# Nanobody edits against a formamidopyrimidine-DNA glycosylase domain

The target is a gammaproteobacterial member of the formamidopyrimidine-DNA glycosylase N-terminal domain superfamily.

Target sequence: MPELPEVETTRRGVEPHVKDQRVKRLLVREGRLRWPIPPDLPGLLQGQRIERVERRAKYLLFHTAAGALLVHLGMSGSLRLVPPSQQPARHDHFDIELAGGNVLRYNDPRRFGCCLWVAHGESHALLENLGP

Starting nanobody, numbered sequentially rather than by an antibody scheme: QVQLQESGGGLVQAGGSLRLSCAASAAISKFYSMGWYRQAPGKERAAAAAADRGGGTRAADSVKGRFTISRDNAKNTVYLQMNSLKPEDTAVYYCAAFEIGPDALYYWGQGTQVTVSS

Predicted complex (target, then binder):
């Protein structure tokens, strides 16, 4: 189960490979997490430049000028970089395809994580109760 | 602990309408999203409709155009207006809410039965 240290390790491992890259596409293969991935999220994220990756509590925030992609790993989730040629496996719910060629792939057999959009104007109201 | 209480279920003829209500024990403005799931006999629980805090709404393809979700922040209540009901809409309907807290927080009601007779 991902705890704060594992989430921070994920943040540190991912950020150098995504910072300052544009998202080519968010490909959702299975949107049925415990809370469904918003159907409009691929359109909101496409073309956005990831400015930085932040961790707040057990959430990863991929910040862009228009808002942030918010990802929680739940109990069984993982988020890892894969080459674009690597075939998806069972429970590979979504891919963030980066302009640099790498793919950030989310796997969650238990489906307890989340993948959400937080618009720039909503971030204070929605995130104010998160600790460090 | 947030509690969600559904009401408005029952028996209705095909083509009819029902309105479900879900009252929350806390301000619903704190939730990222609220919505309705349903579980038909022998099937997995599936999302039916959801409303985001900012006013966006979503519905499953099987209910688009027939089900409308709305929020009343002053009453801490979310509604599901179900029109043109079909026998396949027969299910237990659960109110659900998602809060961005230190961990992802999911709240569920106990469910209300909707039965659509042909």
């Amino acid at each position: 189960m991902p705890e704060l240290p594992e989430v921070e390790t994920t943040r540190r491992g991912v950020e150098p490979h995504v910072k300052d890259q544009r998202v080519k596409r968010l490909l959702v293969r299975e949107g049925r997490l415990r809370w469904p991935i918003p159907p409009d999220l691929p359109g909101l994220l496409q073309g956005q430049r990831i400015e930085r990756v932040e961790r707040r509590a057990k959430y990863l925030l991929f910040h862009t000028a228009a808002g942030a992609l918010l990802v929680h790993l739940g109990m069984s989730g993982s988020l890892r970089l894969v080459p674009p040629s690597q075939q998806p496996a069972r429970h590979d719910h979504f891919d963030i395809e980066l302009a640099g060629g790498n793919v950030l792939r989310y796997n969650d057999p238990r489906r307890f994580g989340c993948c959400l959009w937080v618009a720039h104007g909503e971030s204070h109201a929605l995130l104010e109760n998160l600790g460090p | 602990q947030v509690q969600l209480q559904e009401s408005g279920g029952g028996l209705v003829q095909a083509g009819g309408s029902l309105r479900l209500s879900c009252a929350a024990s806390a301000a619903i403005s704190k939730f990222y999203s609220m919505g309705w799931y349903r579980q038909a006999p022998g099937k997995e629980r599936a999302a039916a409709a959801a409303a985001d805090r900012g006013g966006g709404t979503r519905a499953a393809d099987s209910v688009k155009g027939r089900f409308t979700i709305s929020r009343d922040n002053a009453k801490n209540t979310v509604y599901l207006q179900m029109n043109s009901l079909k026998p396949e809409d027969t299910a237990v309907y659960y109110c659900a809410a998602f809060e961005i807290g230190p961990d992802a927080l999911y709240y569920w009601g106990q469910g209300t039965q909707v039965t659509v007779s042909s």

All structures and effects described here come from computed predictions, not from measurements.

## The binder's CDR1 and CDR3 loops

Q: Does S33R+Y106S disrupt the binder's association with the target?

A: Yes, predicted association is weaker than for the starting design, which remains the template, the best design so far. The edits put a long, charged side chain in CDR1 and remove an aromatic ring from CDR3. Neither design has a reliable placement on the target, so contacts cannot explain the decline.

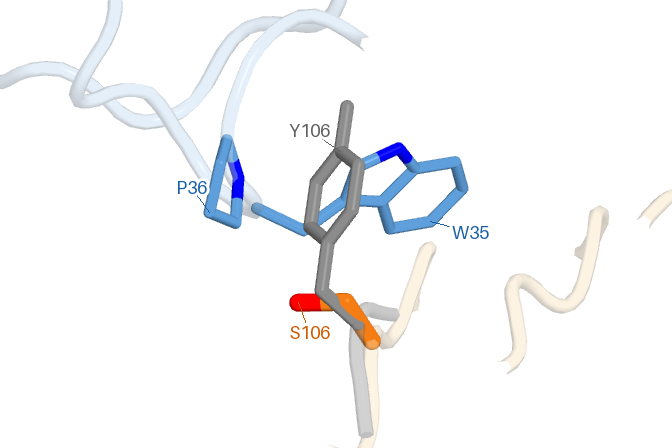
Y106S near target W35 and P36, with the old binder laid onto the new pose, the old side chain gray, the new one orange and target residues blue. Here and below, any dashes link polar atoms that lie close in one sampled model; the text counts only contacts that most of the models share.

Q: Would you expect Y32M+M34T to make the binder stick better?

A: No, it makes predicted binding worse. CDR1 trades a tyrosine for flexible methionine, and a methionine for small, polar threonine. The pose remains uncertain, and neither edit can be blamed separately.

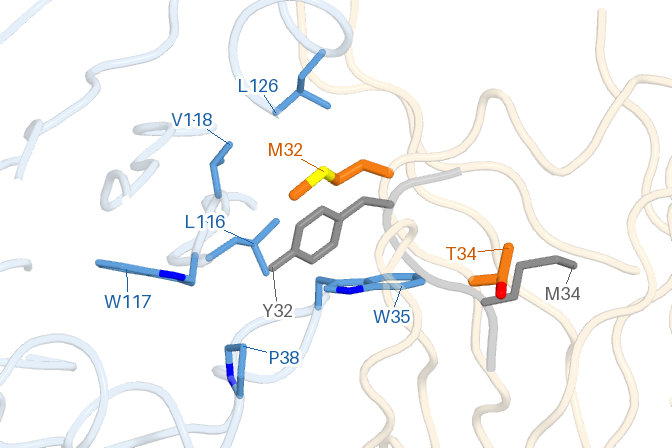
Y32M+M34T with target W35, P38, L116, W117 and L126.

Q: Does F98Y improve complementarity at the interface?

A: No, modelled binding worsens. The edit adds only a hydroxyl to a CDR3 ring. Burying such a group without a partner can be costly, but there is no trustworthy pose to show whether that happens here.

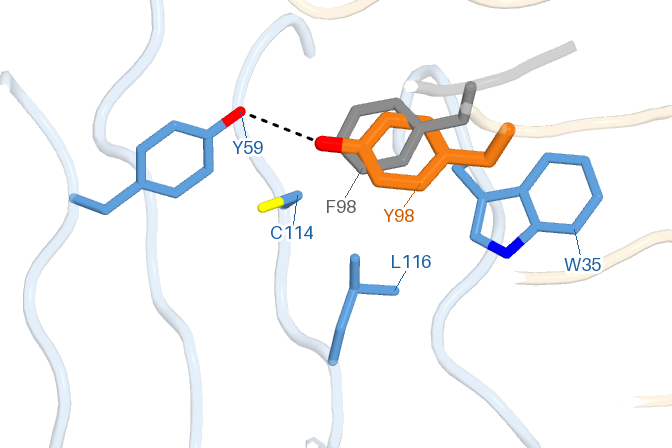
F98Y with target W35, Y59, C114 and L116.

Q: If S33N+Y106Q were the only difference from the template, would binding remain the same?

A: No, it is predicted to decrease. Neutral amides at binder positions 33 and 106 fall short of the template, as arginine and serine do. Both candidates change the positions together and dock uncertainly, leaving the cause open.

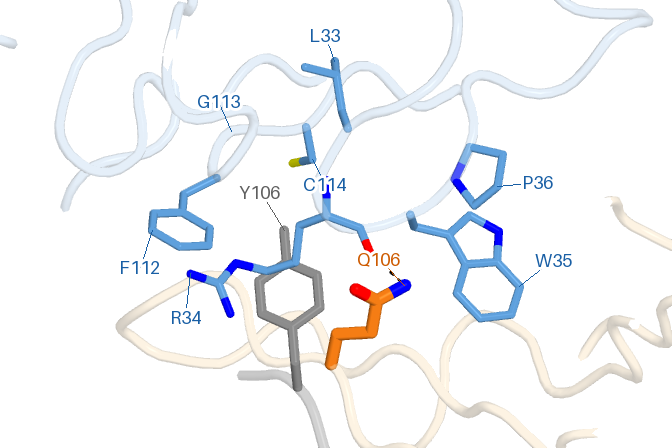
Y106Q with target R34, W35, P36, F112 and C114.

Q: Does K30R+P102Y improve binding to the target?

A: No, it is roughly neutral in the prediction. This candidate can be placed on the target, with its CDR3 Y102 against target L4, A57 and K58, while its CDR1 R30 finds no lasting partner. The ring's contacts bring no net advantage, and neither edit is kept.

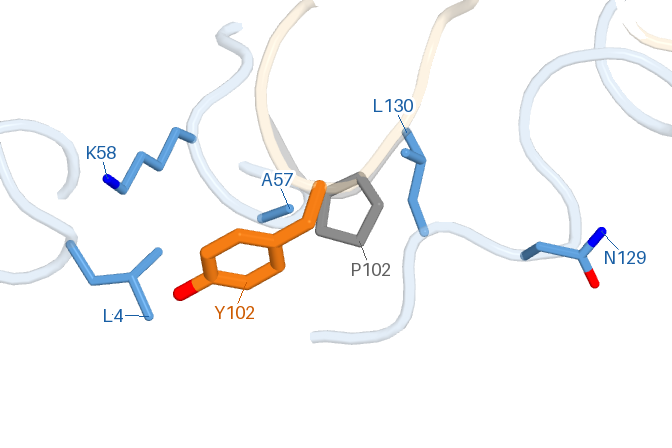
P102Y with target L4, A57, K58, N129 and L130.

Q: Is this binder improved by A96F+A97M?

A: It appears not; computed binding worsens. Bulky hydrophobic side chains replace the alanines at the base of CDR3. They might crowd the foot of the loop, though neither design has a dependable pose to test that idea against.

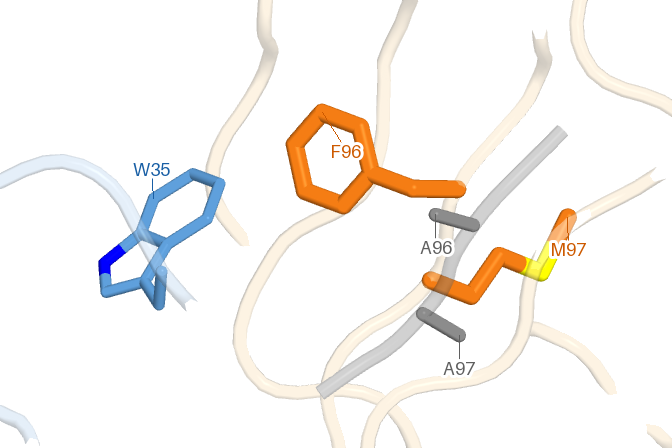
A96F+A97M with target W35.

Q: Does G101W disrupt the binder's association with the target?

A: Yes, association is predicted to suffer. Glycine permits backbone turns that tryptophan disfavors, so the edit may restrict the shape of CDR3 or add too much bulk. With the docking unresolved before and after, contacts offer no explanation.

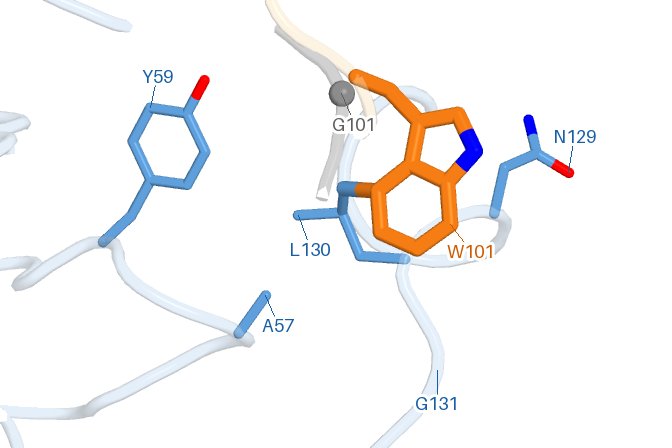
G101W with target A57, Y59, N129 and L130.

Q: In your view, does Y32H+D103N make the binder stick better?

A: No, it makes modelled binding worse. CDR1 receives a smaller, more polar ring and CDR3 loses a negative charge. No reliable pose emerges to distinguish their effects, and the starting design is still the template.

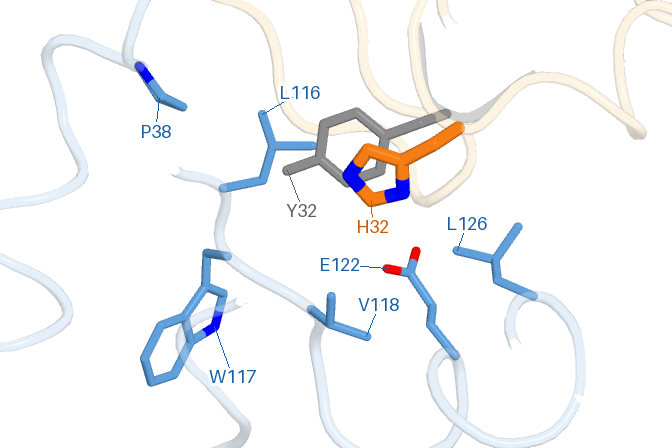
Y32H with target P38, L116, W117, E122 and L126.

Q: Does A104P improve complementarity at the interface?

A: Yes, predicted binding improves greatly. Where the template has no settled placement, this candidate docks with its CDR3 P104 resting against target Y59 and H72.

Proline offers a compact, nonpolar ring that sits well against aromatic side chains, and it also restricts the backbone. It plausibly both fills this patch and holds the loop in a suitable shape. A104P is carried forward in the new template.

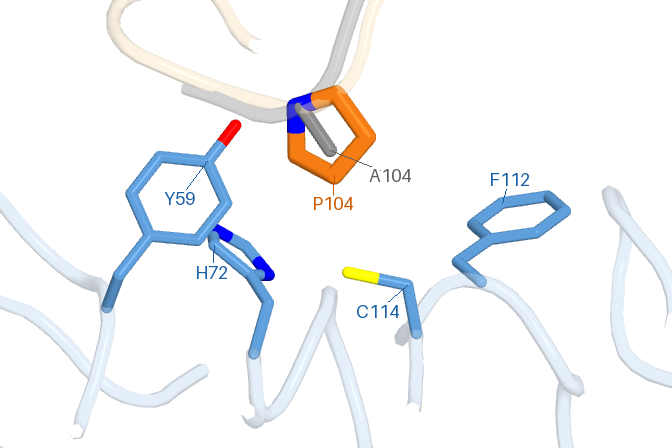
A104P with target Y59, H72, F112 and C114.

## CDR2 and the target's proline-rich loop

Q: If R58Y were the only difference from the template, would binding remain the same?

A: No, it is predicted to increase. Binder R58 in CDR2 lies against target P39, whereas Y58 covers target P36 as well. An aromatic face is a good partner for proline rings, which may account for the gain.

Elsewhere, binder A47 meets target P36, binder S33 hydrogen bonds to target W35, and binder Y37 hydrogen bonds to the backbone of target R34. The backbone of binder D103 loses its hydrogen bond to target Y59. R58Y joins the template.

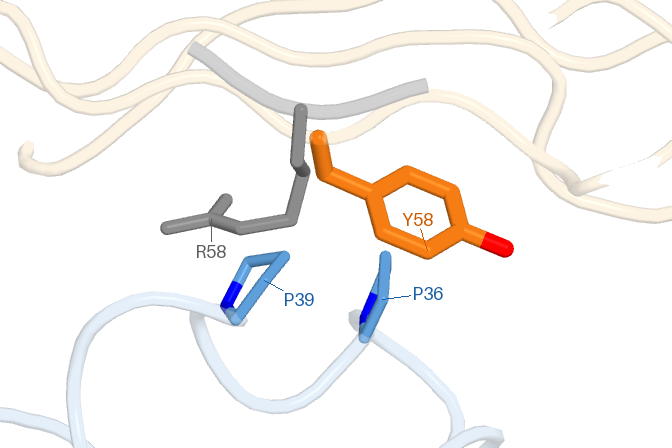
R58Y with target P36 and P39, the old binder laid onto the new pose.

## CDR3 and the target's hydrophobic face

Q: Does F98L+I100L improve binding to the target?

A: Yes, according to the prediction. Binder L98 keeps the phenylalanine's contacts with target W35 and L116 but gives up target C114. Binder I100 presses against target Y59, L70, L116, L127 and L130, while L100 only grazes a similar patch.

The backbone of binder D103 regains its hydrogen bond to target Y59, and binder D52 no longer sits near the like charge of target D40. The leucines may let the binder seat more comfortably despite lighter packing. Neither can be credited alone, and both enter the template.

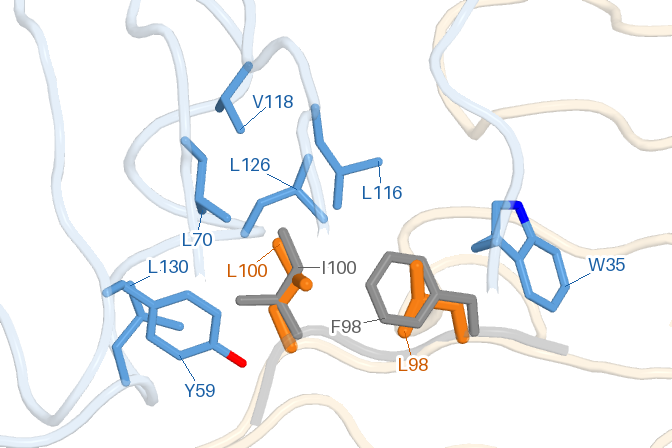
F98L+I100L with target W35, Y59, L70, L116, L126 and L130.

Q: Is this binder improved by L100I+P104A?

A: It appears not; predicted binding worsens. The restored I100 sits more firmly against target Y59, L70, L127 and L130, and binder D103 gains packing and a salt bridge with target K58. Binder A104 makes a backbone hydrogen bond to target Y59 but lacks the proline's packing against target Y59 and H72.

Given the large effect of A104P alone, losing the proline is the likelier cause, although this pair does not isolate it. The template keeps L100 and P104.

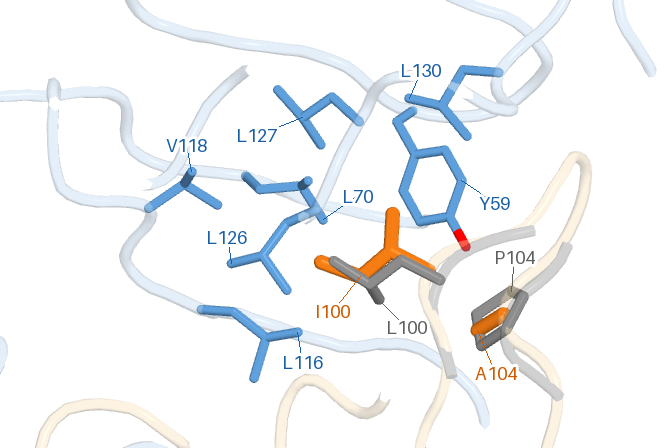
L100I+P104A with target Y59, L70, L116, L127 and L130.

## Around target W35 and the helix bearing L126

Q: Does K30R+S33G disrupt the binder's association with the target?

A: No, association is predicted to strengthen. Binder position 30 has no persistent target contact as either lysine or arginine. Binder S33 packs against and hydrogen bonds to target W35, which G33 merely brushes. Packing also disappears between binder Y32 and target W117, and between binder A96 and target W35.

These losses do not explain the improvement. Glycine might leave more room for the target's tryptophan, but the edits are not separated here. Both pass into the template.

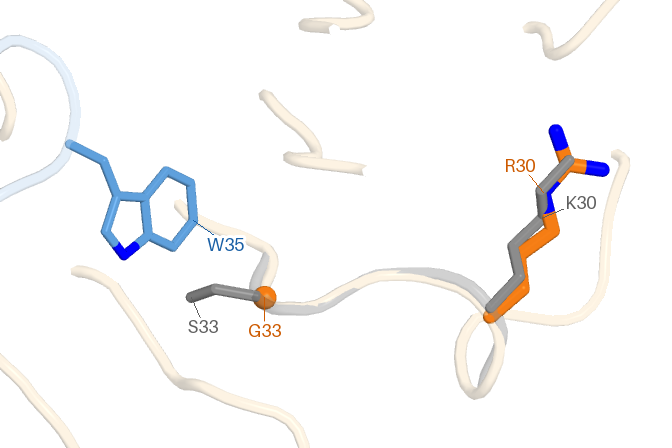
K30R+S33G with target W35.

Q: Would you say Y32L makes the binder stick better?

A: No, it makes computed binding worse. Binder Y32 nestles against target W35, L116 and L126 and hydrogen bonds to the backbone of target W117. Leucine retains only the L116 contact, presumably because it lacks both the reach and the hydroxyl.

Binder A96 and L98 gain packing against target W35 and L116 respectively, but binder D52 again approaches the like-charged target D40. The template keeps Y32.

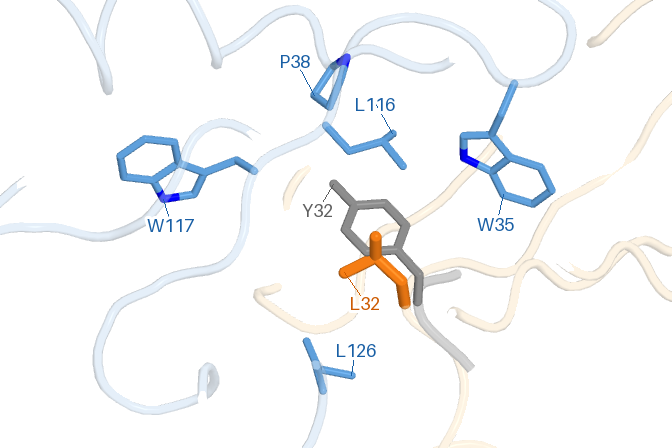
Y32L with target W35, P38, L116, W117 and L126.

Q: Does R53S improve complementarity at the interface?

A: No, predicted binding is essentially unchanged. Binder R53 in CDR2 lies along target E122 and L126 and forms a salt bridge with the glutamate. Serine hydrogen bonds to target E122 instead, as does the backbone of neighboring binder G54. One polar arrangement seems to substitute for the other, and the template retains R53.

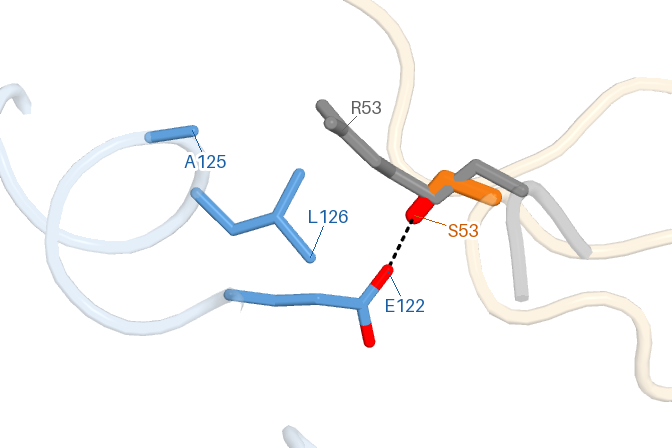
R53S with target E122, A125 and L126.

Q: If Y32F+A50G were the only difference from the template, would binding remain the same?

A: No, it is expected to decrease. Binder F32 still meets target L116 and L126 but loses target W35 and, having no hydroxyl, the hydrogen bond to the backbone of target W117. In CDR2, G50 gives up the alanine's contact with target W35.

Binder L100 settles closer to target L116 and L126, while binder Y37, R53 and P104 lose packing against target W35, L126 and C114 respectively. Either edit could contribute by loosening the enclosure around the target's tryptophan. Neither is kept.

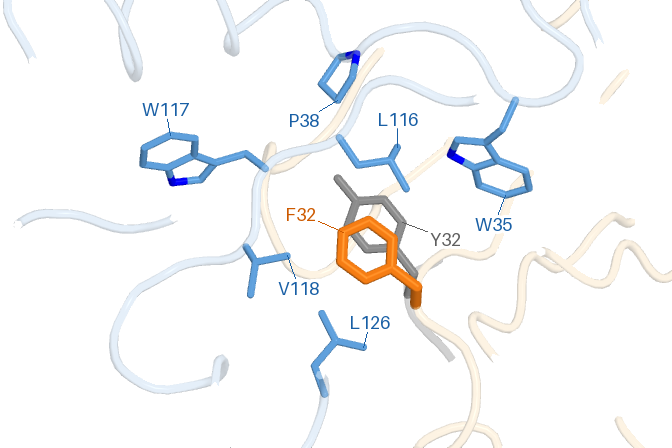
Y32F with target W35, L116, W117 and L126.

Q: Does F31L+Y106G improve binding to the target?

A: No, it makes predicted binding worse. Binder position 31 only skims target L126 with either side chain. Binder Y106 lies against target R34 and W35 and hydrogen bonds to the latter's backbone, whereas glycine holds no stable contact.

Binder L98 and P104 pick up target R34, but binder Y37 and A47 lose packing against target W35 and P36 respectively. The missing tyrosine is the more plausible cause, though it is not tested alone. The template stays as it is.

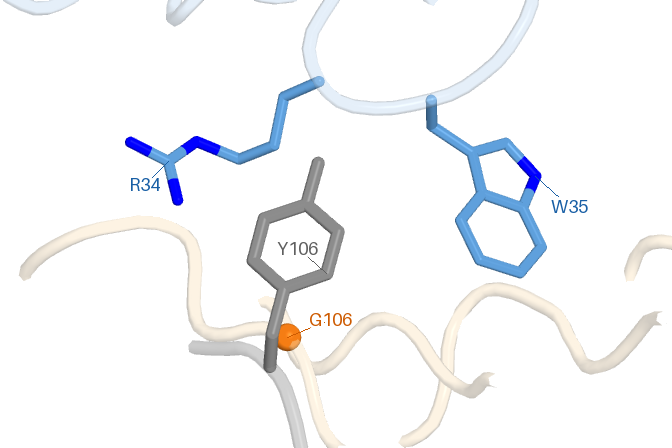
Y106G with target R34 and W35.

Q: Is this binder improved by Y32F+G35M?

A: It appears not; modelled binding worsens sharply. Binder F32 contacts target L116, W117 and L126, without the tyrosine's hydrogen bond or its packing against target W35. Binder G35 scarcely reaches that tryptophan, while M35 presses against it and target P36.

Binder L98 and L100 gain packing on the hydrophobic face, yet binder Y37 and A50 lose theirs against target W35, and binder P104 leaves target C114. Methionine may intrude on the space the tryptophan needs, compounding the loss of the hydroxyl, but its share is not isolated. Neither edit is kept.

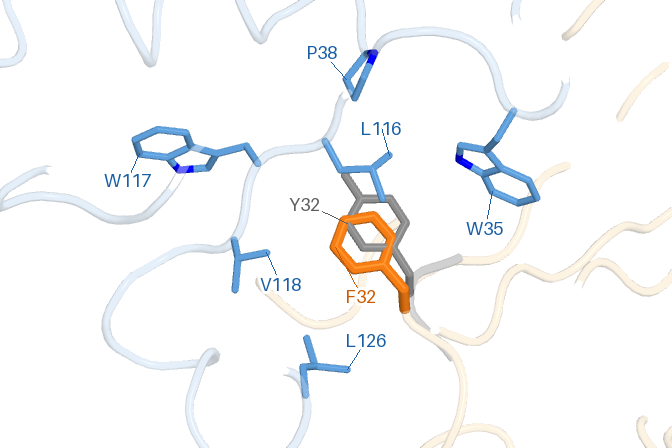
Y32F with target W35, P38, L116, W117 and L126.

## The interface as a whole

The best design carries K30R+S33G+R58Y+F98L+I100L+A104P. It has a confidently modelled interface and is predicted to bind far better than the starting nanobody.

Final sequence: QVQLQESGGGLVQAGGSLRLSCAASAAISRFYGMGWYRQAPGKERAAAAAADRGGGTYAADSVKGRFTISRDNAKNTVYLQMNSLKPEDTAVYYCAALELGPDPLYYWGQGTQVTVSS

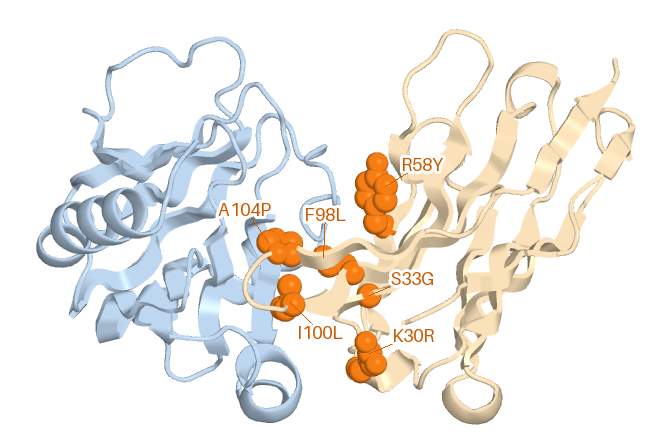
The whole final complex, with the target pale blue, the binder pale orange and side chains that differ from the start as orange spheres.

The predictions favor a binder that surrounds target W35 without crowding it. Binder Y32, Y37, A50, L98 and Y106 form that enclosure, with glycines at binder positions 33 and 35 apparently leaving room. Tyrosine seems well suited because it combines packing with hydrogen bonding: binder Y32, Y37 and Y106 reach the backbones of target W117, R34 and W35 respectively.

The clearest single preferences are proline at binder position 104, against target Y59, H72 and C114, and tyrosine at binder position 58, across target P36 and P39. Binder A47 adds packing against target P36. The backbones of binder G101 and D103 hydrogen bond to target Y59, and D103 also bonds to target H72. Leucines at binder positions 98 and 100 are favored as a pair, while binder position 53 can meet target E122 with either arginine or serine.

The predictions disfavor candidates that replace binder Y32, P104 or Y106, put tyrosine at binder position 98, or add bulk at binder positions 33, 35, 96, 97 or 101, although much of that evidence comes from paired edits. In these models, an added salt bridge or tighter packing elsewhere does not make up for losing the CDR3 proline or disturbing the pocket around target W35.